# Lab notebook: a three-helix minibinder on the epimerase's acidic strand edge and C-terminal loop

The binder covers a surface of two characters. On one side, target strands present a row of glutamates, with an aromatic residue and a glycine close by. On the other, a loop near the target's C-terminal end offers a proline, aromatic rings, amide side chains and exposed backbone.

The target is dTDP-4-dehydrorhamnose 3,5-epimerase from bacteria, an enzyme of the pathway that makes the sugar rhamnose; the chain used may be one domain of it. The binder is a 91-residue helical minibinder. Every structure and every binding outcome below was computed, and none was measured.

Target sequence: MDKLDNNEQIEGVIIQPLRQIENERGTVLHMLRKDSPLFMGFGEIYFSEVKFDVVKAWKRHKKMTQHFAVPYGKILLVIYDSREGSKTFGEINEYLLGRPDNYNLFRIPPQVYYGFKGLNDTVSLIANCADIPHSPDETEKIDINNNIIPYQWNCKV

Starting binder sequence: QKLSASEINEALRLARRELRSQGLSSRAINALFKALFGKGISRSDFAAAMRRLEAVKSNPDATVEDVERAFQDLLDSYGLSDLLKIAREQQ

In silico complex, binder last:
């Protein structure tokens, strides 16, 4: 079970189990195919690292749809629905991402705030396949100690 | 005694559940939380207050009116007493 809360699932967040094809030489980890019903177009792919117990939050993208997978390590992914027109406006969802038990593709719609905390004792690696490339005007940020999002991160920072 | 992040987030979830049970929409609840935290009230202090309210609810002698009064008293202490009434009227 990758969802850690009992809240209503945020509208437009899609979760798809991903294949892990294991043999004695290692594991092939699937992520996103062009023929997937979740594919929105290709803009950019990149990887983010996060160290143990570090929080990287909060970000929101104006038009970008993102696909997250965690092929190495584990993260806590937290999503806040900041879209005033959404039927799930104001909901907070908490997800565990990482292998082997929680290797899933997360499609994150635009206009929601998200952040994540590294749970692996070294680093965790987040693959992000976005449907449009990043630009300076695409990303909005607010501090983790903001007065808007009713969520408390478990960290010292 | 300092509450953990897990305890704070549980209190926030319980508060949301309680407000929904009173008929508030998600929009109304979000406006209430925004007003609460915009006044500078810490999540930890709010969570501690919510845990005290939960203790009232757990009292086998407590009536529905006791719980409602305790919740209204909590809102009054933060200067939010009219927001719940207005939120119900506007949804």
């Amino acid at each position: 079970m990758d969802k850690l809360d009992n809240n209503e699932q945020i509208e437009g967040v899609i979760i798809q189990p991903l294949r892990q094809i294991e043999n004695e030489r290692g594991t092939v980890l699937h992520m996103l195919r062009k023929d997937s019903p979740l594919f929105m177009g290709f803009g950019e792919i990149y990887f983010s690292e996060v160290k143990f117990d570090v929080v990287k939050a909060w970000k929101r993208h104006k038009k970008m749809t993102q696909h997250f997978a965690v092929p190495y390590g584990k993260i806590l992914l937290v999503i806040y629905d900041s879209r005033e027109g959404s039927k799930t406006f104001g909901e907070i969802n908490e997800y565990l991402l990482g292998r082997p038990d929680n290797y899933n593709l997360f499609r994150i719609p635009p206009q929601v705030y998200y952040g994540f905390k590294g749970l692996n004792d070294t680093v965790s690696l987040i693959a992000n396949c976005a449907d449009i490339p990043h630009s300076p005007d695409e990303t909005e940020k607010i501090d983790i100690n903001n007065n808007i999002i009713p969520y408390q991160w478990n960290c010292k920072v | 005694q300092k509450l953990s992040a897990s305890e704070i987030n549980e209190a926030l979830r319980l508060a949301r559940r309680e407000l929904r049970s009173q008929g508030l929409s998600s929009r109304a609840i979000n406006a209430l939380f925004k007003a609460l935290f915009g006044k500078g009230i810490s999540r930890s202090d709010f969570a501690a207050a919510m845990r005290r309210l939960e203790a009232v609810k757990s009292n086998p002698d407590a009536t529905v009116e006791d719980v409602e009064r305790a919740f209204q008293d909590l809102l009054d202490s933060y200067g939010l007493s009219d927001l719940l009434k207005i939120a119900r009227e506007q949804q």

In the starting model, binder helix 1 crossed both regions. Its Arg13, Arg16 and Arg20 formed salt bridges with target glutamates (Glu94, Glu91, and Glu8 with Glu91), while Ala5, Ile8, Asn9 and Leu12 lay along target residues 150 to 154. Binder helix 2 placed Arg27 and Asn30 near target Glu84, Phe89 and Gly90, and Phe33 and Phe37 near target Pro150. From helix 3, binder Arg43 hydrogen-bonded to the backbone of target Asn146, Ile149 and Tyr151. This design was the first template.

## p.Leu12Phe with p.Arg27Tyr

Two substitutions were made together. Binder Leu12, on helix 1, packed against target Pro150. Binder Arg27, on helix 2, held target Glu84 through a salt bridge and a hydrogen bond to its backbone.

The pair was favored by the calculation and became the template. Phe12 now reached target Tyr151 as well as Pro150, and Tyr27 packed against target Glu84 and Phe89, giving up the salt bridge. Added aromatic contact probably helped, but the two changes were not separated here.

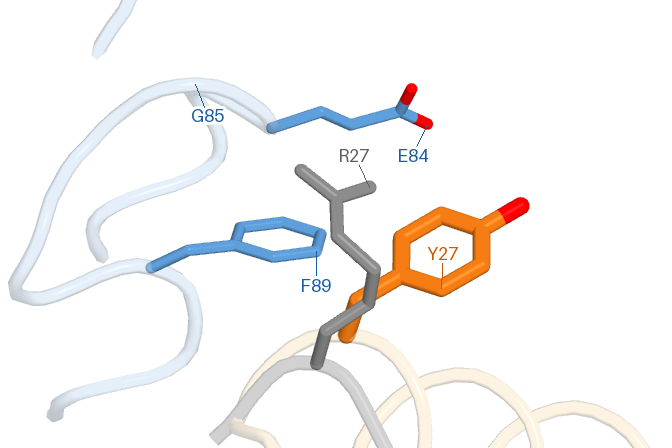
Close-up of p.Arg27Tyr, with the old side chain in gray, the new one in orange and target residues Glu84, Gly85 and Phe89 in blue. In every panel, a dashed line is a polar contact in that particular model; the text counts only contacts that most of the models share.

## p.Asn9Tyr

Binder Asn9, on helix 1, packed against target Tyr151 and Gln152 and hydrogen-bonded to the backbone of Gln152. The substitution put a large aromatic ring in place of this compact amide.

The variant was a far poorer predicted binder, and the template stood. The calculation gave no trustworthy placement for the new complex, so its contacts cannot be read. Tyrosine's bulk is a likely cause, since the space had been filled by a much smaller side chain.

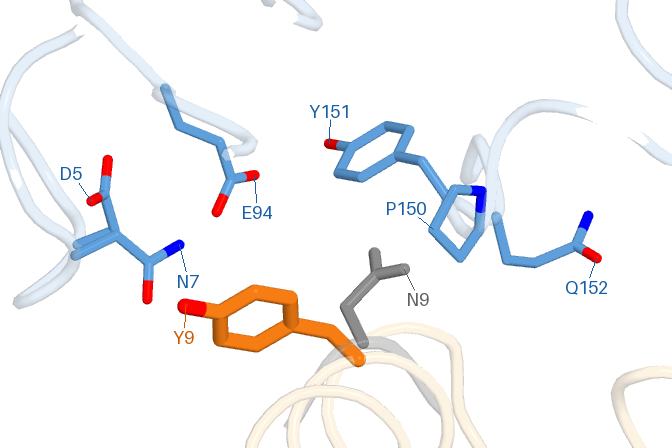
Close-up of p.Asn9Tyr, with the variant laid onto the earlier design's pose beside target residues Asp5, Asn7, Glu94, Pro150, Tyr151 and Gln152.

## p.Asn30His

Binder Asn30, on helix 2, packed against target Phe89. Histidine is also polar, but larger and aromatic.

The calculation favored this variant, which became the template. His30 kept the packing on target Phe89 and added a hydrogen bond to target Tyr80. A ring that can also hydrogen-bond seems to suit this mixed spot.

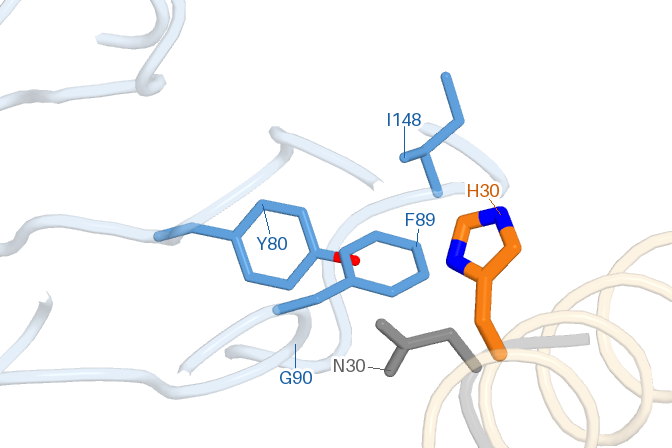
Close-up of p.Asn30His, with target residues Tyr80, Phe89, Gly90 and Ile148.

## p.Asn9Phe

Position 9 was revisited. In the template, binder Asn9 still packed on target Tyr151 and Gln152 and held the Gln152 backbone. Phenylalanine offered a ring without tyrosine's hydroxyl.

The variant was strongly disfavored, and the template was kept. Again no reliable arrangement of the complex emerged. With both rings failing, whether or not they carried a hydroxyl, bulk remains the simplest inference, though loss of the amide may also have counted.

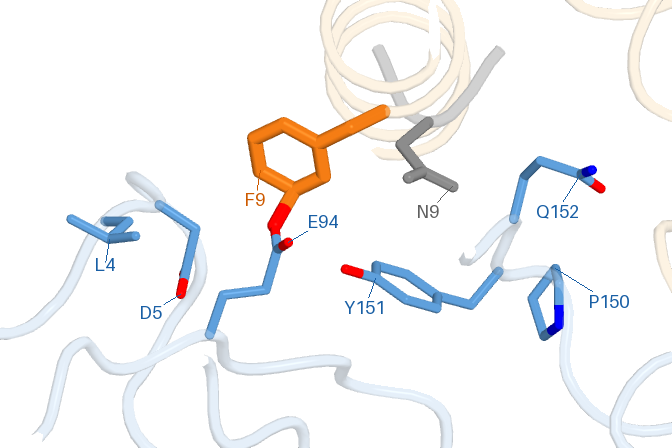
Close-up of p.Asn9Phe, with target residues Leu4, Asp5, Glu94, Pro150, Tyr151 and Gln152.

## p.Lys34His

Binder Lys34, on helix 2, sat at the margin of the interface and only grazed target Asn147. The substitution exchanged a long, charged chain for a shorter ring.

This was a poorer predicted binder, so the template did not change. His34 made the same marginal contact with target Asn147. The contacts do not explain the drop.

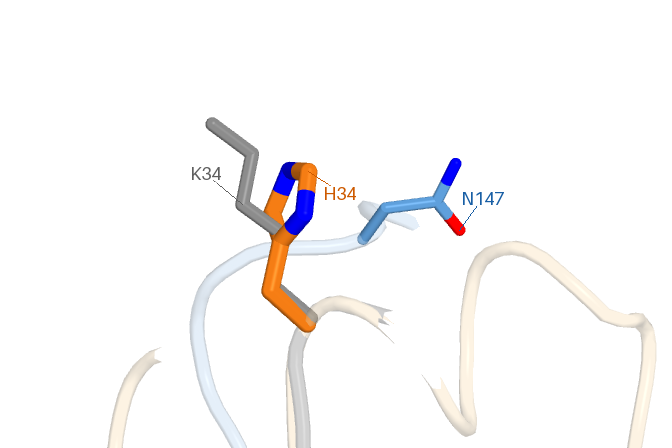
Close-up of p.Lys34His, with target residue Asn147.

## p.Ala5Asp

Binder Ala5, near the start of helix 1, packed its small methyl group against target Gln152 and Asn154. Aspartate brought a larger side chain and a negative charge.

The calculation disfavored the variant by a wide margin, and the template stayed in place. Asp5 still touched target Gln152 and Asn154, and it gained contact with target Trp153. More contact was therefore not better here; one plausible reading is that the site has little room for anything beyond alanine.

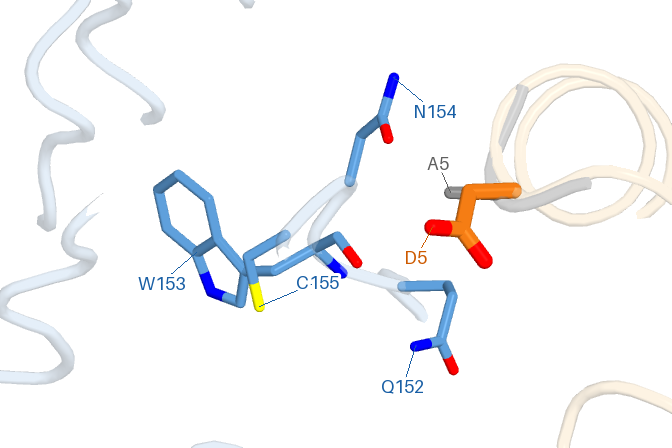
Close-up of p.Ala5Asp, with target residues Gln152, Trp153, Asn154 and Cys155.

## p.Phe12Ile

Binder Phe12, carried in the template since the first pair, packed against target Pro150 and Tyr151. Isoleucine kept the position greasy but removed the ring.

The outcome was a poorer predicted binder, and Phe12 was retained. Ile12 still met target Pro150 but lost Tyr151. Nearby, binder Arg43 packed on target Tyr151 but no longer hydrogen-bonded to its backbone. The smaller, non-aromatic side chain probably covered this pair of target residues less well.

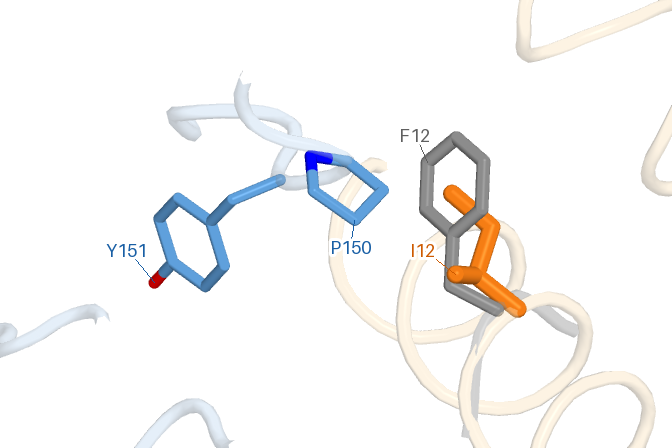
Close-up of p.Phe12Ile, with target residues Pro150 and Tyr151.

## p.Arg16Asn

Binder Arg16, in the middle of helix 1, formed a salt bridge with target Glu91, packed on Gly90 and Glu91, and hydrogen-bonded to the backbone of Phe89. Asparagine is polar too, but shorter and uncharged.

The variant was a far poorer predicted binder and was not carried forward. Asn16 made only a faint contact with target Glu91; the salt bridge and the hydrogen bond were gone. Losing both the positive charge and the reach of arginine beside an acidic residue fits the size of the loss.

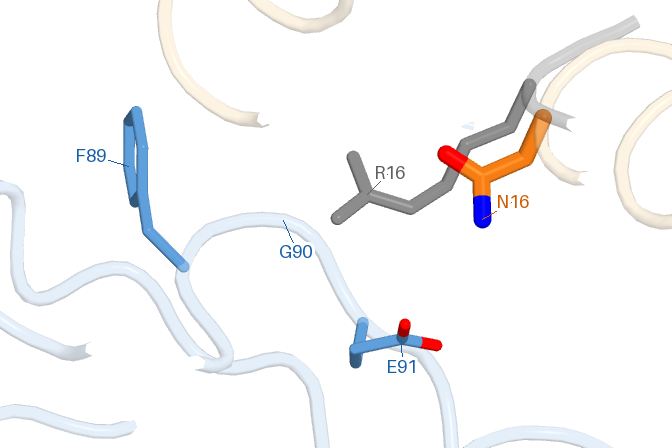
Close-up of p.Arg16Asn, with target residues Phe89, Gly90 and Glu91.

## p.His30Tyr with p.Ser81Asn

Two substitutions were tried together. Binder His30 hydrogen-bonded to target Tyr80 and packed on target Phe89. Binder Ser81 lay in a loop and had no steady contact with the target.

The calculation saw almost no difference, and the template was kept. Tyr30 still packed on target Phe89 but lost the hydrogen bond to Tyr80, Asn81 made no steady contact, and binder Arg43 no longer packed on target Gln152. The retained aromatic packing may have offset the lost hydrogen bond, though the pair does not show what either change did alone.

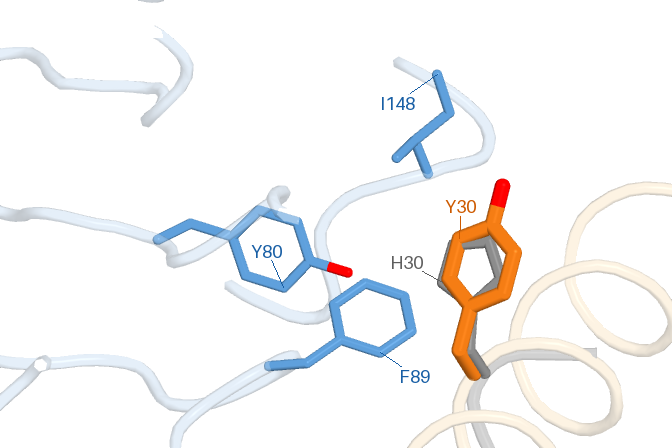
Close-up of p.His30Tyr, with target residues Tyr80, Phe89 and Ile148.

## p.Ser26Asp

Binder Ser26, on helix 2, packed on target Phe89 and hydrogen-bonded to its backbone. Aspartate is somewhat larger and carries a negative charge.

The variant came out level with the template, which therefore stood. Asp26 kept its packing on target Phe89 but not the hydrogen bond. The preserved packing may be why so little changed.

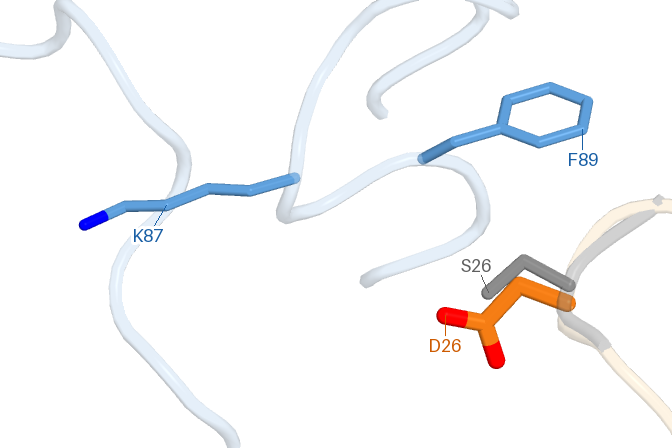
Close-up of p.Ser26Asp, with target residues Lys87 and Phe89.

## p.Ala5Tyr with p.Phe12Val

Two helix 1 positions changed at once. Binder Ala5 packed on target Gln152 and Asn154; binder Phe12 packed on target Pro150 and Tyr151. The first gained a bulky ring and the second lost one.

The double variant was heavily disfavored, leaving the template as it was. The modelled complex was too uncertain for either new side chain's contacts to be read. Crowding at position 5 and lost aromatic surface at position 12 are both plausible causes, and this variant cannot divide the blame.

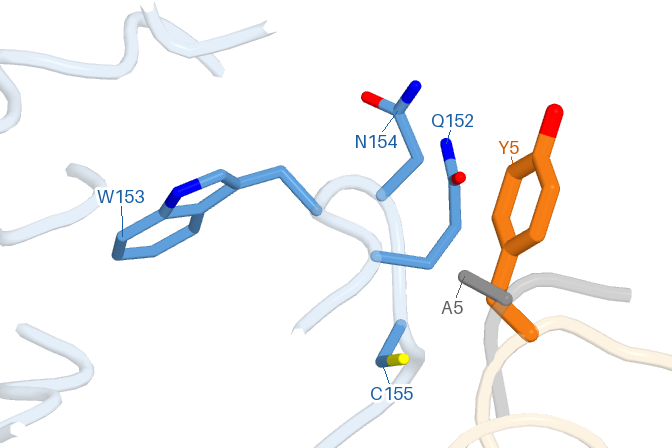
Close-up of p.Ala5Tyr, with target residues Gln152, Trp153, Asn154 and Cys155.

## p.Ile8Leu

Binder Ile8, on helix 1, packed against target Gln152. Leucine has the same number of carbons and is just as nonpolar, but it branches at a different point.

Despite that similarity, the variant was a far poorer predicted binder, and Ile8 stayed. Leu8 also packed on target Gln152, while binder Arg43 lost its packing there. That one lost contact hardly accounts for so large an effect; sensitivity to side-chain shape is possible but unproven.

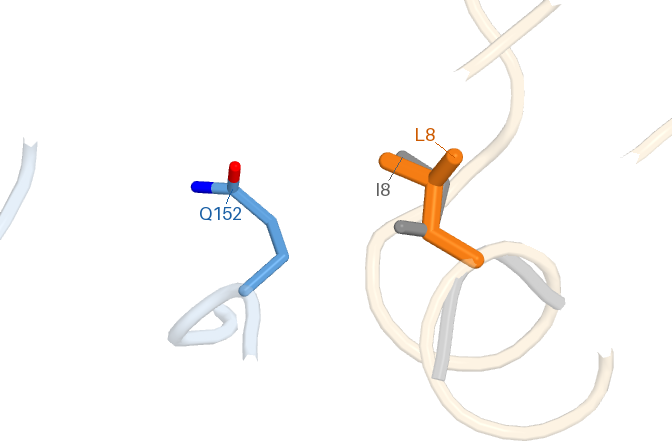
Close-up of p.Ile8Leu, with target residue Gln152.

## p.Ser26Asn

Position 26 came up again, with binder Ser26 still packing on target Phe89 and hydrogen-bonding to its backbone. Asparagine is close to aspartate in size but has no charge.

This variant was a better predicted binder and became the template. Asn26 kept the packing on target Phe89 and now hydrogen-bonded to the backbone of target Lys87. A neutral amide, longer than serine, appears to suit the exposed backbone here.

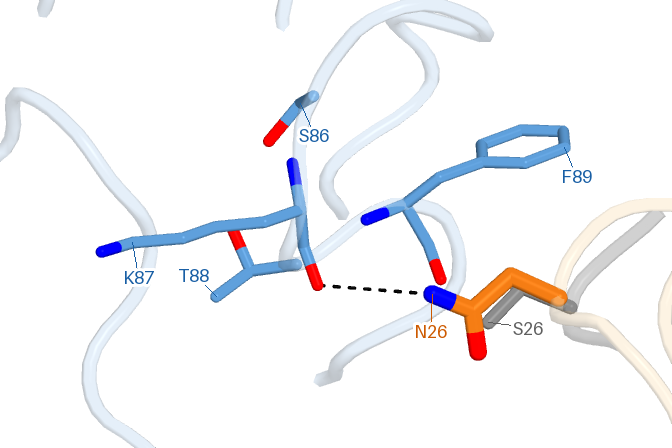
Close-up of p.Ser26Asn, with target residues Ser86, Lys87, Thr88 and Phe89.

## p.Phe33Thr

Binder Phe33, on helix 2, packed against target Pro150. Threonine replaced the large ring with a small, partly polar side chain.

The calculation rated the two about equal, and the template was retained. Thr33 had no steady contact with the target, and neighboring binder Phe37 also lost its packing on Pro150. Phe33's contact with the proline apparently contributed little to the prediction.

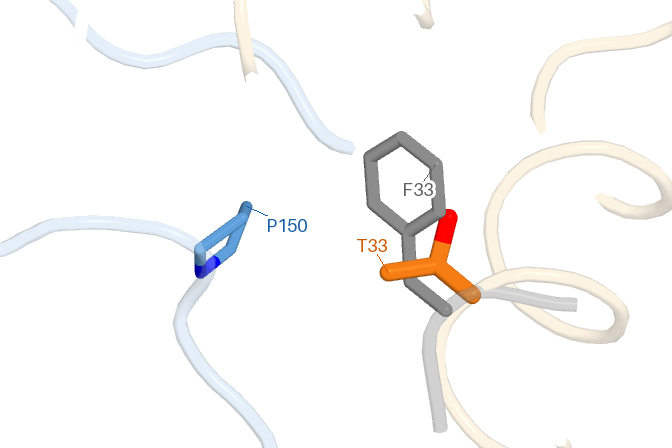
Close-up of p.Phe33Thr, with target residue Pro150.

## p.Ala5Leu

Binder Ala5 once more packed on target Gln152 and Asn154. Leucine added bulk without charge or an aromatic ring.

The variant was disfavored by a large margin, so alanine remained. Leu5 touched the same two target residues, so the contact pattern alone does not reveal the problem. Since the replacements here were charged, aromatic and now plainly greasy, their shared feature is size, which points to a tight site.

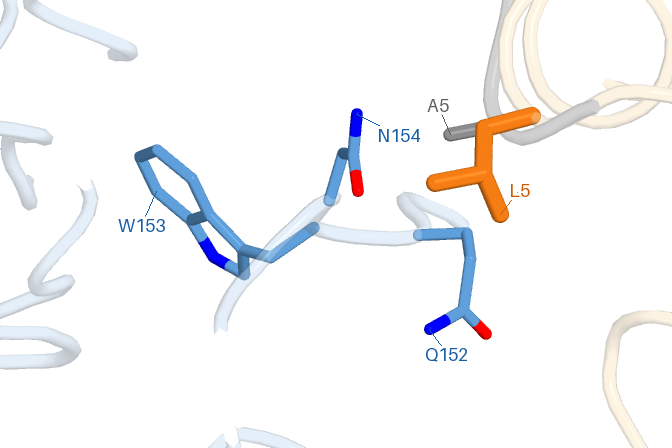
Close-up of p.Ala5Leu, with target residues Gln152, Trp153 and Asn154.

## p.Arg20Gly

Binder Arg20, toward the end of helix 1, formed a salt bridge with target Glu91. Glycine removed the side chain altogether.

Predicted binding was essentially unchanged, and the template stayed. Gly20 had no steady target contact. Binder Arg16 also pairs with target Glu91, so the second arginine may have been largely redundant.

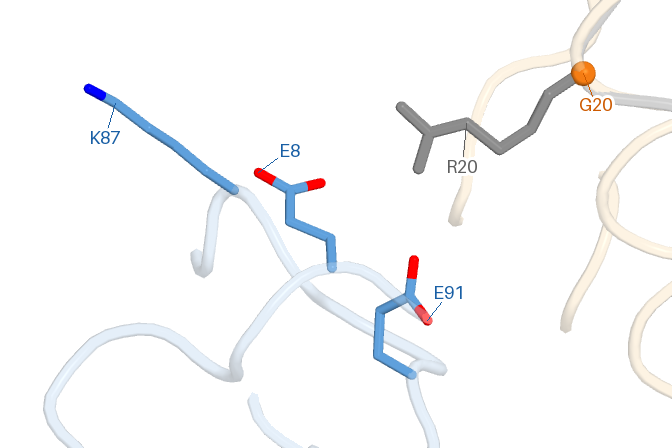
Close-up of p.Arg20Gly, with target residues Glu8, Lys87 and Glu91.

## p.Phe33Met

Binder Phe33 still packed on target Pro150. Methionine is nonpolar as well, but flexible and without a ring.

The calculation favored the variant, and it became the template. Met33 itself made no steady target contact, and binder Phe37 lost its packing on target Asn147 and Pro150. Binder Arg43 gained a hydrogen bond to the side chain of target Gln152 while losing its packing there. That gain may have helped, but the contacts do not clearly explain the result.

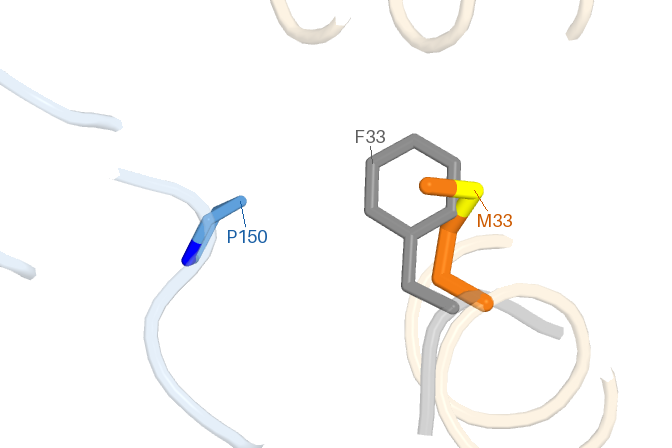
Close-up of p.Phe33Met, with target residue Pro150.

## The final design

The last template was the best design overall. It carries p.Leu12Phe, p.Ser26Asn, p.Arg27Tyr, p.Asn30His and p.Phe33Met, and it is a far better predicted binder than the starting design.

Final binder sequence: QKLSASEINEAFRLARRELRSQGLSNYAIHALMKALFGKGISRSDFAAAMRRLEAVKSNPDATVEDVERAFQDLLDSYGLSDLLKIAREQQ

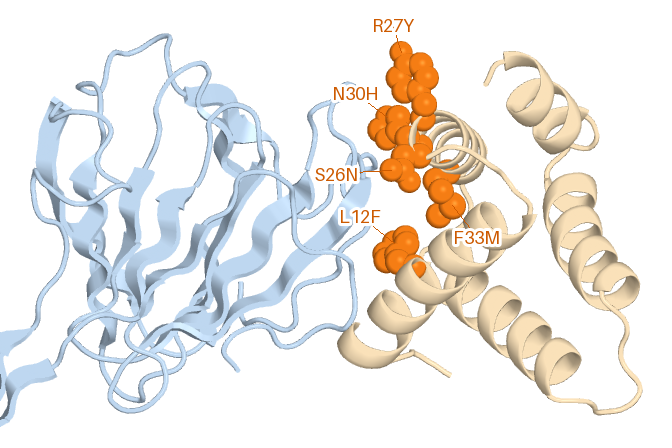
The whole final complex, with the target in pale blue, the binder in pale orange and the side chains that differ from the start as orange spheres.

## What this target wants from a binder

The predictions favor a helix 1 that fits closely along target residues 150 to 154. Position 5 should stay small: aspartate and leucine each cost a great deal, and tyrosine failed in a pair. Position 8 favors isoleucine, even over leucine. Position 9 favors asparagine, which packs on target Tyr151 and Gln152 and holds the Gln152 backbone; large rings there are best avoided. Position 12 favors phenylalanine over isoleucine, but its advantage over leucine was seen only alongside p.Arg27Tyr.

Against the acidic strand, the predictions favor a long, positively charged side chain at position 16, facing target Glu91. Charge is not equally valuable everywhere, since Arg20 could be removed at little predicted cost. Arg13, facing target Glu94, and Arg43, on the C-terminal loop's backbone, persist in the final model but were never varied, so their importance is untested.

Helix 2 should meet target Phe89 with side chains that combine packing and polarity. Asparagine is favored at position 26 over serine, while aspartate brought no gain. Histidine is favored over asparagine at position 30, and tyrosine looked comparable, though only in a paired test. Tyrosine at 27 is promising but was never isolated. Position 33 does not need a ring against target Pro150: threonine held level and methionine did better, for reasons the contacts leave open. At position 34, lysine is favored over histidine, also without a clear cause.

The broader lesson is that touching more of the target is no guarantee of a better prediction. Here, fit along helix 1, one well-placed arginine and polar groups that reach exposed backbone were the more dependable guides.